# Mutating a nanobody against an HTH cro/C1-type domain-containing protein

Target, an HTH cro/C1-type domain-containing protein: MNNENLSISYNKLWKLLIDRGMKKKELQEASGISAASIAKLGRNGNVTTDILLKICGALHCNISDILEIKR

Starting nanobody: QLQLVESGGGLVQAGGSLRLSCTASGRADLMGWFRQGPGKEREFVARIYVYSGTTYYADSVKGRFTISRDNAKNTLYLQMNSLKSEDTAVYYCAALVFGISRGEKTTESWGKGTRVTVSS

In silico complex, binder last:
Amino acid sequence: MNNENLSISYNKLWKLLIDRGMKKKELQEASGISAASIAKLGRNGNVTTDILLKICGALHCNISDILEIKR
Amino acid sequence: QLQLVESGGGLVQAGGSLRLSCTASGRADLMGWFRQGPGKEREFVARIYVYSGTTYYADSVKGRFTISRDNAKNTLYLQMNSLKSEDTAVYYCAALVFGISRGEKTTESWGKGTRVTVSS
């Protein structure tokens, strides 16, 4: 394993939204996260764990349902 | 099936206040109030996202009405202040339940309504 290649992917989150018929704006409204946070998630940027908790609370899911390590 | 039961409607003088309640039989993710006045189409009044507490109001009620929720009682409220004759309507509670499982669709439920009459 090469730790220099580890990154975070939120592709699971976007697939989950598609499965539920939910748009990104609706996620923003349901979770209370900012438009900036949505944009950061879209480019697999670093977000705080508070952002992850808000998403999971709104979607009734676990953190493992919305992110994964990309190798 | 989510069941929604409204209460609190009645006759009130213009300038007065009234609080509507809506008790839900289970989980709701987005709840709101709509109203239908005599000879009019049903119109949006207010909504609240249950988890975030994010609220939205129709312009016609902004500053006069407050939507809120008691999570322990699973009950939605609409506090109506400075009531006007044009607020006379049947008020309906509505809710959306987001799907949890893969392929589960968002479902929509409506109450039977509670009548509010504002006299001058």
């Amino acid at each position: 394993m090469n730790n220099e290649n580890l990154s975070i992917s939120y592709n699971k989150l976007w697939k989950l939204l598609i499965d539920r018929g939910m748009k990104k704006k609706e996620l923003q409204e349901a979770s209370g996260i900012s438009a900036a946070s949505i944009a950061k998630l879209g480019r697999n940027g670093n977000v705080t764990t508070d952002i992850l908790l808000k998403i999971c609370g709104a979607l009734h899911c676990n953190i493992s349902d919305i992110l994964e390590i990309k190798r | 099936q989510l069941q929604l039961v409204e209460s609190g409607g009645g006759l009130v003088q213009a300038g007065g206040s009234l609080r509507l309640s809506c008790t839900a039989s289970g989980r709701a993710d987005l709840m709101g109030w709509f109203r239908q006045g005599p000879g009019k189409e049903r119109e949006f009044v207010a909504r609240i996202y249950v988890y975030s507490g994010t609220t939205y109001y129709a312009d016609s009620v902004k500053g006069r009405f407050t939507i809120s929720r008691d999570n322990a009682k699973n009950t939605l409220y609409l506090q109506m202040n400075s009531l006007k004759s044009e607020d006379t309507a049947v008020y309906y509670c509505a809710a959306l339940v987001f799907g949890i499982s893969r392929g589960e669709k968002t479902t929509e439920s409506w109450g039977k309504g509670t009548r509010v009459t504002v006299s001058s």

Every structure and effect on binding described here is computed rather than measured.

## Y to R at position 49, E to N at position 104

Problem: Do these mutations make the starting binder, our template, stick better?

Solution: No, predicted binding is far worse. Binder Y49 hydrogen-bonds to target E29 and rests against E29 and A30, while binder E104 only grazes the target. The candidate cannot be placed reliably. Losing the tyrosine is the likelier cause, though neither mutation is isolated.

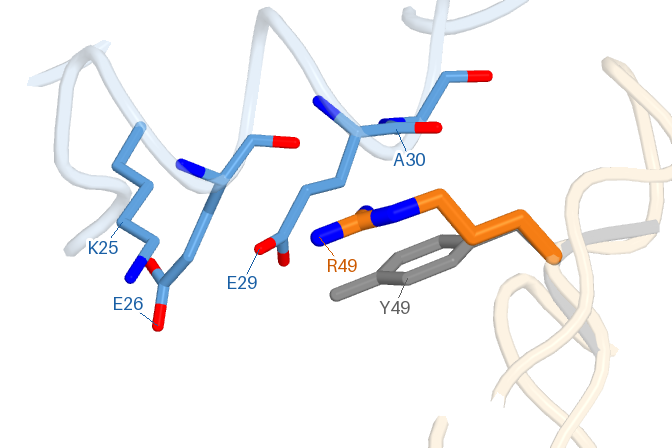
Y to R at position 49, overlaid on the template's pose near target E26, E29 and A30, with the old side chain gray, the new orange and target residues blue. These views use one predicted model apiece and draw its polar contacts as dashes; some don't hold up in repeat predictions, and the text doesn't count them.

## T to S at position 106

Problem: Would this mutation help or hurt the interaction?

Solution: Neither, really, in the prediction. Both side chains merely brush target R20, so the lost methyl group seems unimportant here. The template keeps T106.

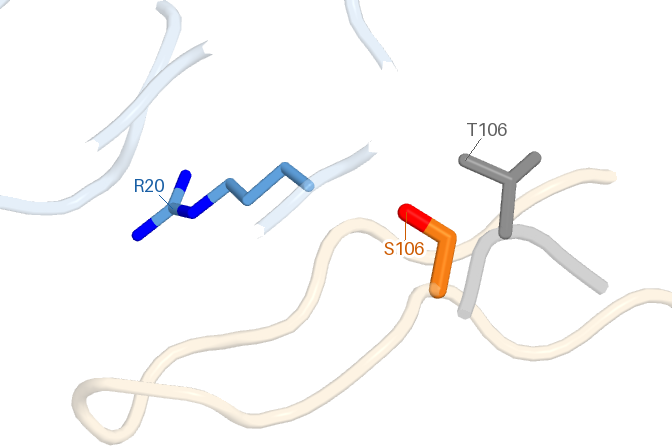
T to S at position 106, beside target R20.

## Y to N at position 51

Problem: This mutation would impair recognition of the target. True?

Solution: True, predicted recognition suffers. Binder Y51 lies against target helix residues K54, G57 and A58, a surface that small, polar asparagine probably covers poorly. The candidate's pose is uncertain.

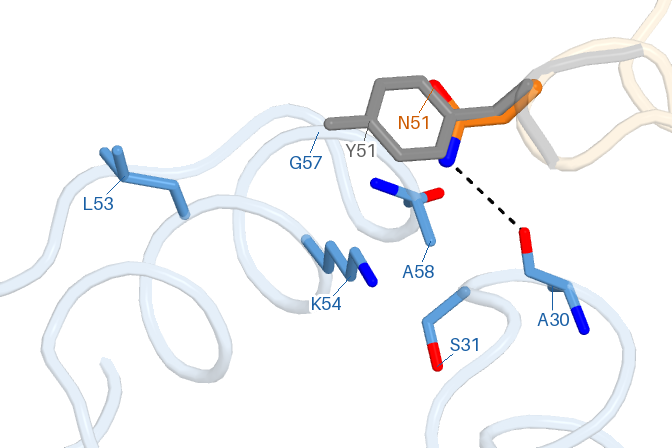
Y to N at position 51, near target K54, G57 and A58.

## S to L at position 52, E to Q at position 104

Problem: Does this pair tighten the binder's hold?

Solution: No, modelled binding worsens. Binder S52 hydrogen-bonds to the backbone of target E29 and A30, which leucine's side chain cannot do. Binder E104 is peripheral, so suspicion falls on position 52, but no dependable pose confirms this.

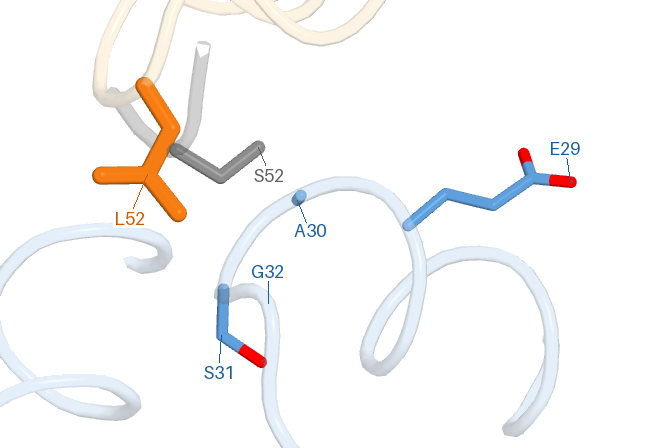
S to L at position 52, near target E29, A30 and S31.

## T to I at position 54, T to S at position 106

Problem: Would these mutations help or hurt?

Solution: Neither; predicted binding holds steady, and the template stays. Binder I54 leans on target E29 instead of hydrogen-bonding to its backbone, and binder S52 loses its bond to target A30. New packing may offset those losses. Binder S106 remains marginal.

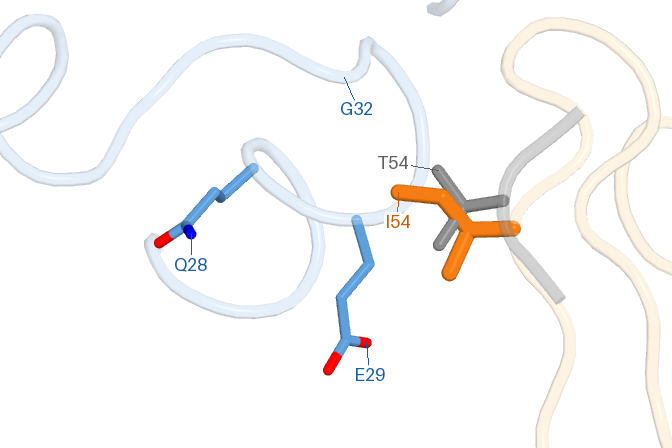
T to I at position 54, near target Q28, E29 and G32.

## S to N at position 52, G to K at position 103

Problem: This pair would impair recognition. True?

Solution: True, as computed. Binder N52 keeps serine's hydrogen bonds but not its fit against target S31, and binder K103 loses glycine's faint contact with target D19. Binder F98 gains packing, but binder D29, T54 and I100 lose hydrogen bonds, suggesting a shifted interface.

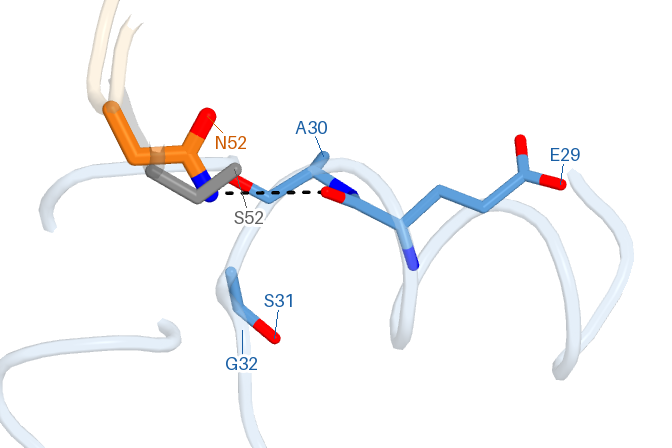
S to N at position 52, near target E29, A30 and S31.

## T to N at position 54

Problem: Does this mutation make the binder stick better?

Solution: Yes, predicted binding improves, and this candidate becomes the template. Both residues hydrogen-bond to the backbone of target E29. The amide may reach it more comfortably, but the contacts alone do not explain the gain.

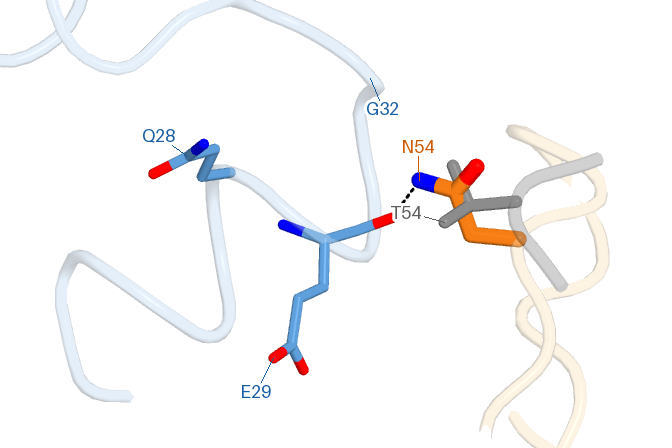
T to N at position 54, near target Q28, E29 and G32.

## Y to M at position 51, F to L at position 98

Problem: Would this pair help or hurt the interaction?

Solution: Hurt, by prediction. Binder M51 still meets target G57 and A58 but misses K54. Binder L98 keeps target M22 but loses R20. Broad aromatic rings probably cover these patches better, though the two effects cannot be separated.

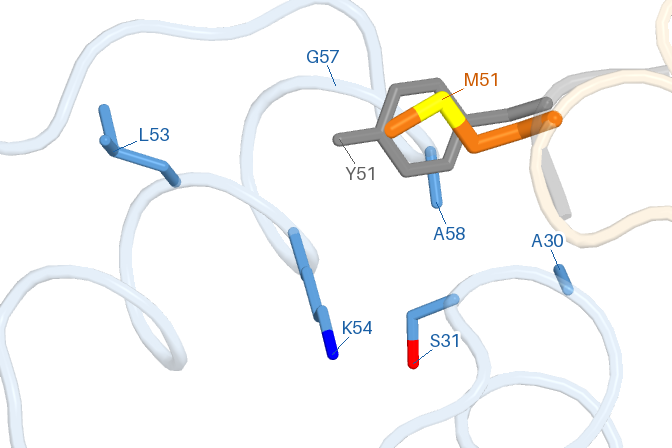
Y to M at position 51, near target K54, G57 and A58.

## R to Y at position 47

Problem: This mutation would weaken recognition. True?

Solution: True, recognition is expected to weaken. In the template, binder R47 forms a salt bridge with target E29. Uncharged tyrosine makes no lasting contact, so the bridge apparently goes uncompensated.

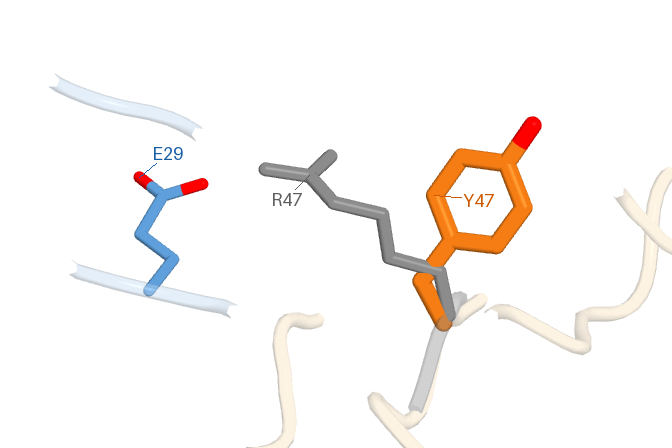
R to Y at position 47, beside target E29.

## L to A at position 30, I to V at position 100

Problem: Do these mutations strengthen binding?

Solution: Yes, in the prediction, and both join the template. Binder position 30 has no stable target contact either way, and binder V100 keeps the backbone hydrogen bond to target R20. Binder T106 gains a backbone-to-backbone bond with that arginine, while binder R47 loses its salt bridge. Smaller side chains may let the loops settle differently.

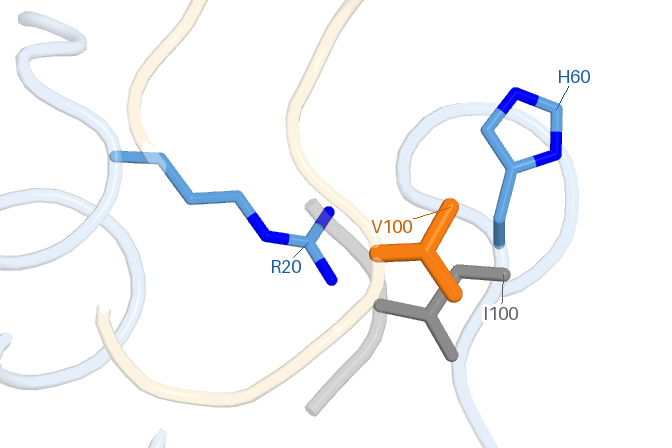
I to V at position 100, near target R20 and H60.

## Y to E at position 49

Problem: Would this mutation help or hurt?

Solution: Hurt, and predicted binding falls sharply. No reliable pose emerges. Glutamate removes the ring lying against target E29 and A30, and probably repels E29, to which tyrosine hydrogen-bonds. Since the arginine candidate also fares badly, charge alone seems an incomplete explanation.

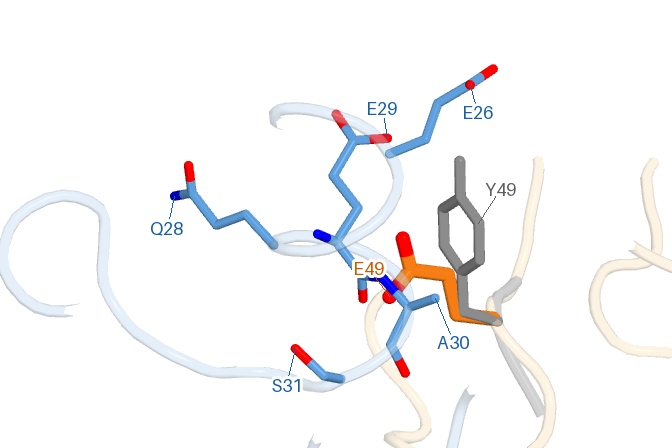
Y to E at position 49, overlaid on the template's pose near target E26, E29 and A30.

## L to K at position 96, T to Y at position 107

Problem: These mutations would impair recognition. True?

Solution: Not true; predicted recognition improves, and both enter the template. Binder K96 forms a salt bridge with target E26, where leucine has no lasting contact, and binder Y49 now also rests on that glutamate. Position 107 stays unengaged. The charge pair plausibly explains the gain, but it is not tested alone.

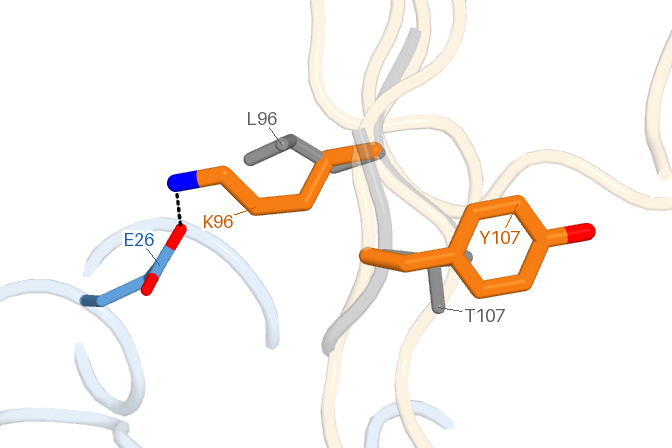
L to K at position 96 and T to Y at position 107, with target E26.

## N to I at position 54, T to S at position 106

Problem: Does this pair make the binder stick better?

Solution: No, computed binding worsens. Binder I54 loses asparagine's bond to the backbone of target E29 and only skims E29 and G32. Binder S106 still bonds to the backbone of target R20, making position 54 the likelier cause.

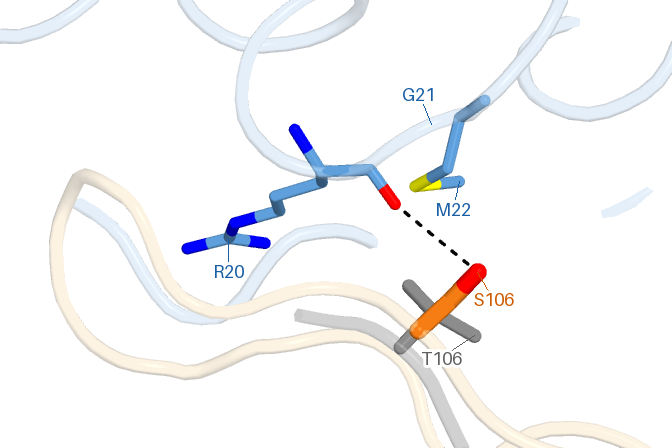
T to S at position 106, near target R20, G21 and M22.

## S to R at position 52, K to D at position 105

Problem: Would these mutations help or hurt?

Solution: Hurt greatly, as modelled. Binder R52 trades serine's bonds to target E29 and A30 for bonding to the backbone of target S31. It also brings positive charge close to target K54, probably causing repulsion. Binder D105 loses lysine's glancing contact with target D19.

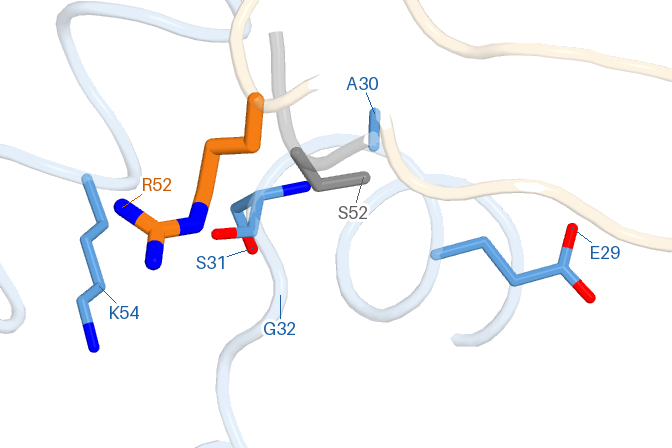
S to R at position 52, near target E29, A30, S31 and K54.

## S to Y at position 52

Problem: This mutation would impair recognition. True?

Solution: True, and the predicted loss is large. Binder Y52 reaches target L53, K54, G57 and A58 but abandons serine's bonds to target E29 and A30. Binder R27, Y49 and Y51 each lose some packing. The bulky ring seems to disturb a close fit despite its new contacts.

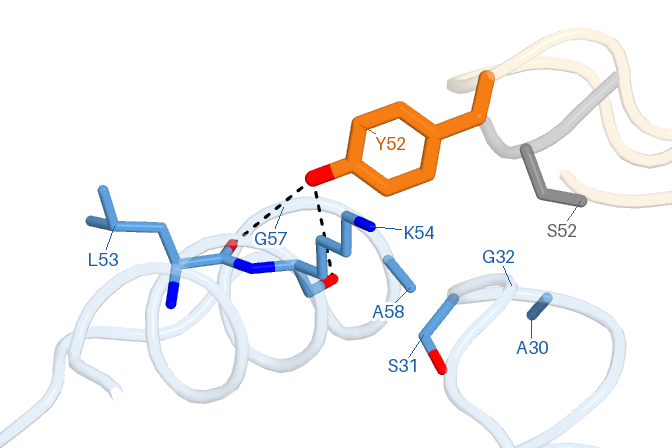
S to Y at position 52, near target S31, L53, K54, G57 and A58.

## D to H at position 29, T to E at position 106

Problem: Does this pair improve the binder's hold?

Solution: No, predicted binding is worse. Binder H29 bonds to the backbone of target A58, giving up aspartate's bond to target H60. Binder E106 loses threonine's bond to target R20. Binder R27 and G99 also lose hydrogen bonds, so either mutation could be responsible.

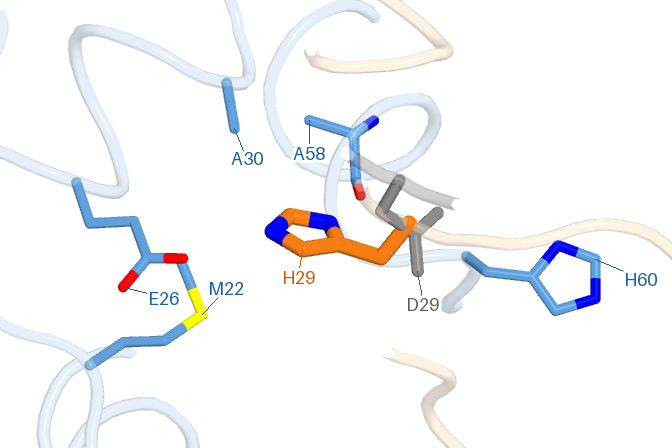
D to H at position 29, near target A58 and H60.

## The resulting design

The best design is the template carrying L to A at position 30, T to N at position 54, L to K at position 96, I to V at position 100 and T to Y at position 107. Its predicted binding is far better than the starting nanobody's, and its interface is modelled with moderate confidence.

Final sequence: QLQLVESGGGLVQAGGSLRLSCTASGRADAMGWFRQGPGKEREFVARIYVYSGNTYYADSVKGRFTISRDNAKNTLYLQMNSLKSEDTAVYYCAAKVFGVSRGEKTYESWGKGTRVTVSS

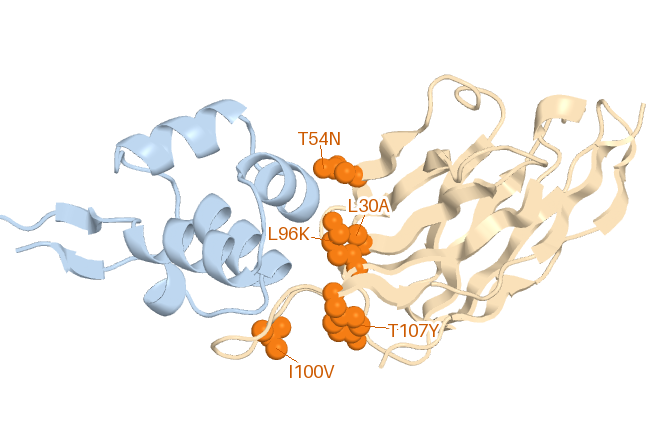
The final complex, with the target pale blue, the binder pale orange and the mutated side chains as orange spheres.

## What this target wants

The predictions favor aromatic rings at binder positions 49, 51 and probably 98, covering the target's helices and nearby M22. They favor small serine at 52 and asparagine at 54, hydrogen-bonding to the target backbone around E29. Binder R27 and D29 hold target H60, while binder G99 and T106 hold target R20. Lysine at 96 complements target E26, though its predicted benefit is seen only alongside binder Y107. Likewise, the smaller residues at 30 and 100 are favored as a pair.

The predictions argue against charged residues at 49, anything tried that is larger than serine at 52, giving up the ring at 51, and replacing asparagine with isoleucine at 54. New contacts elsewhere do not appear to make up for disturbing this core.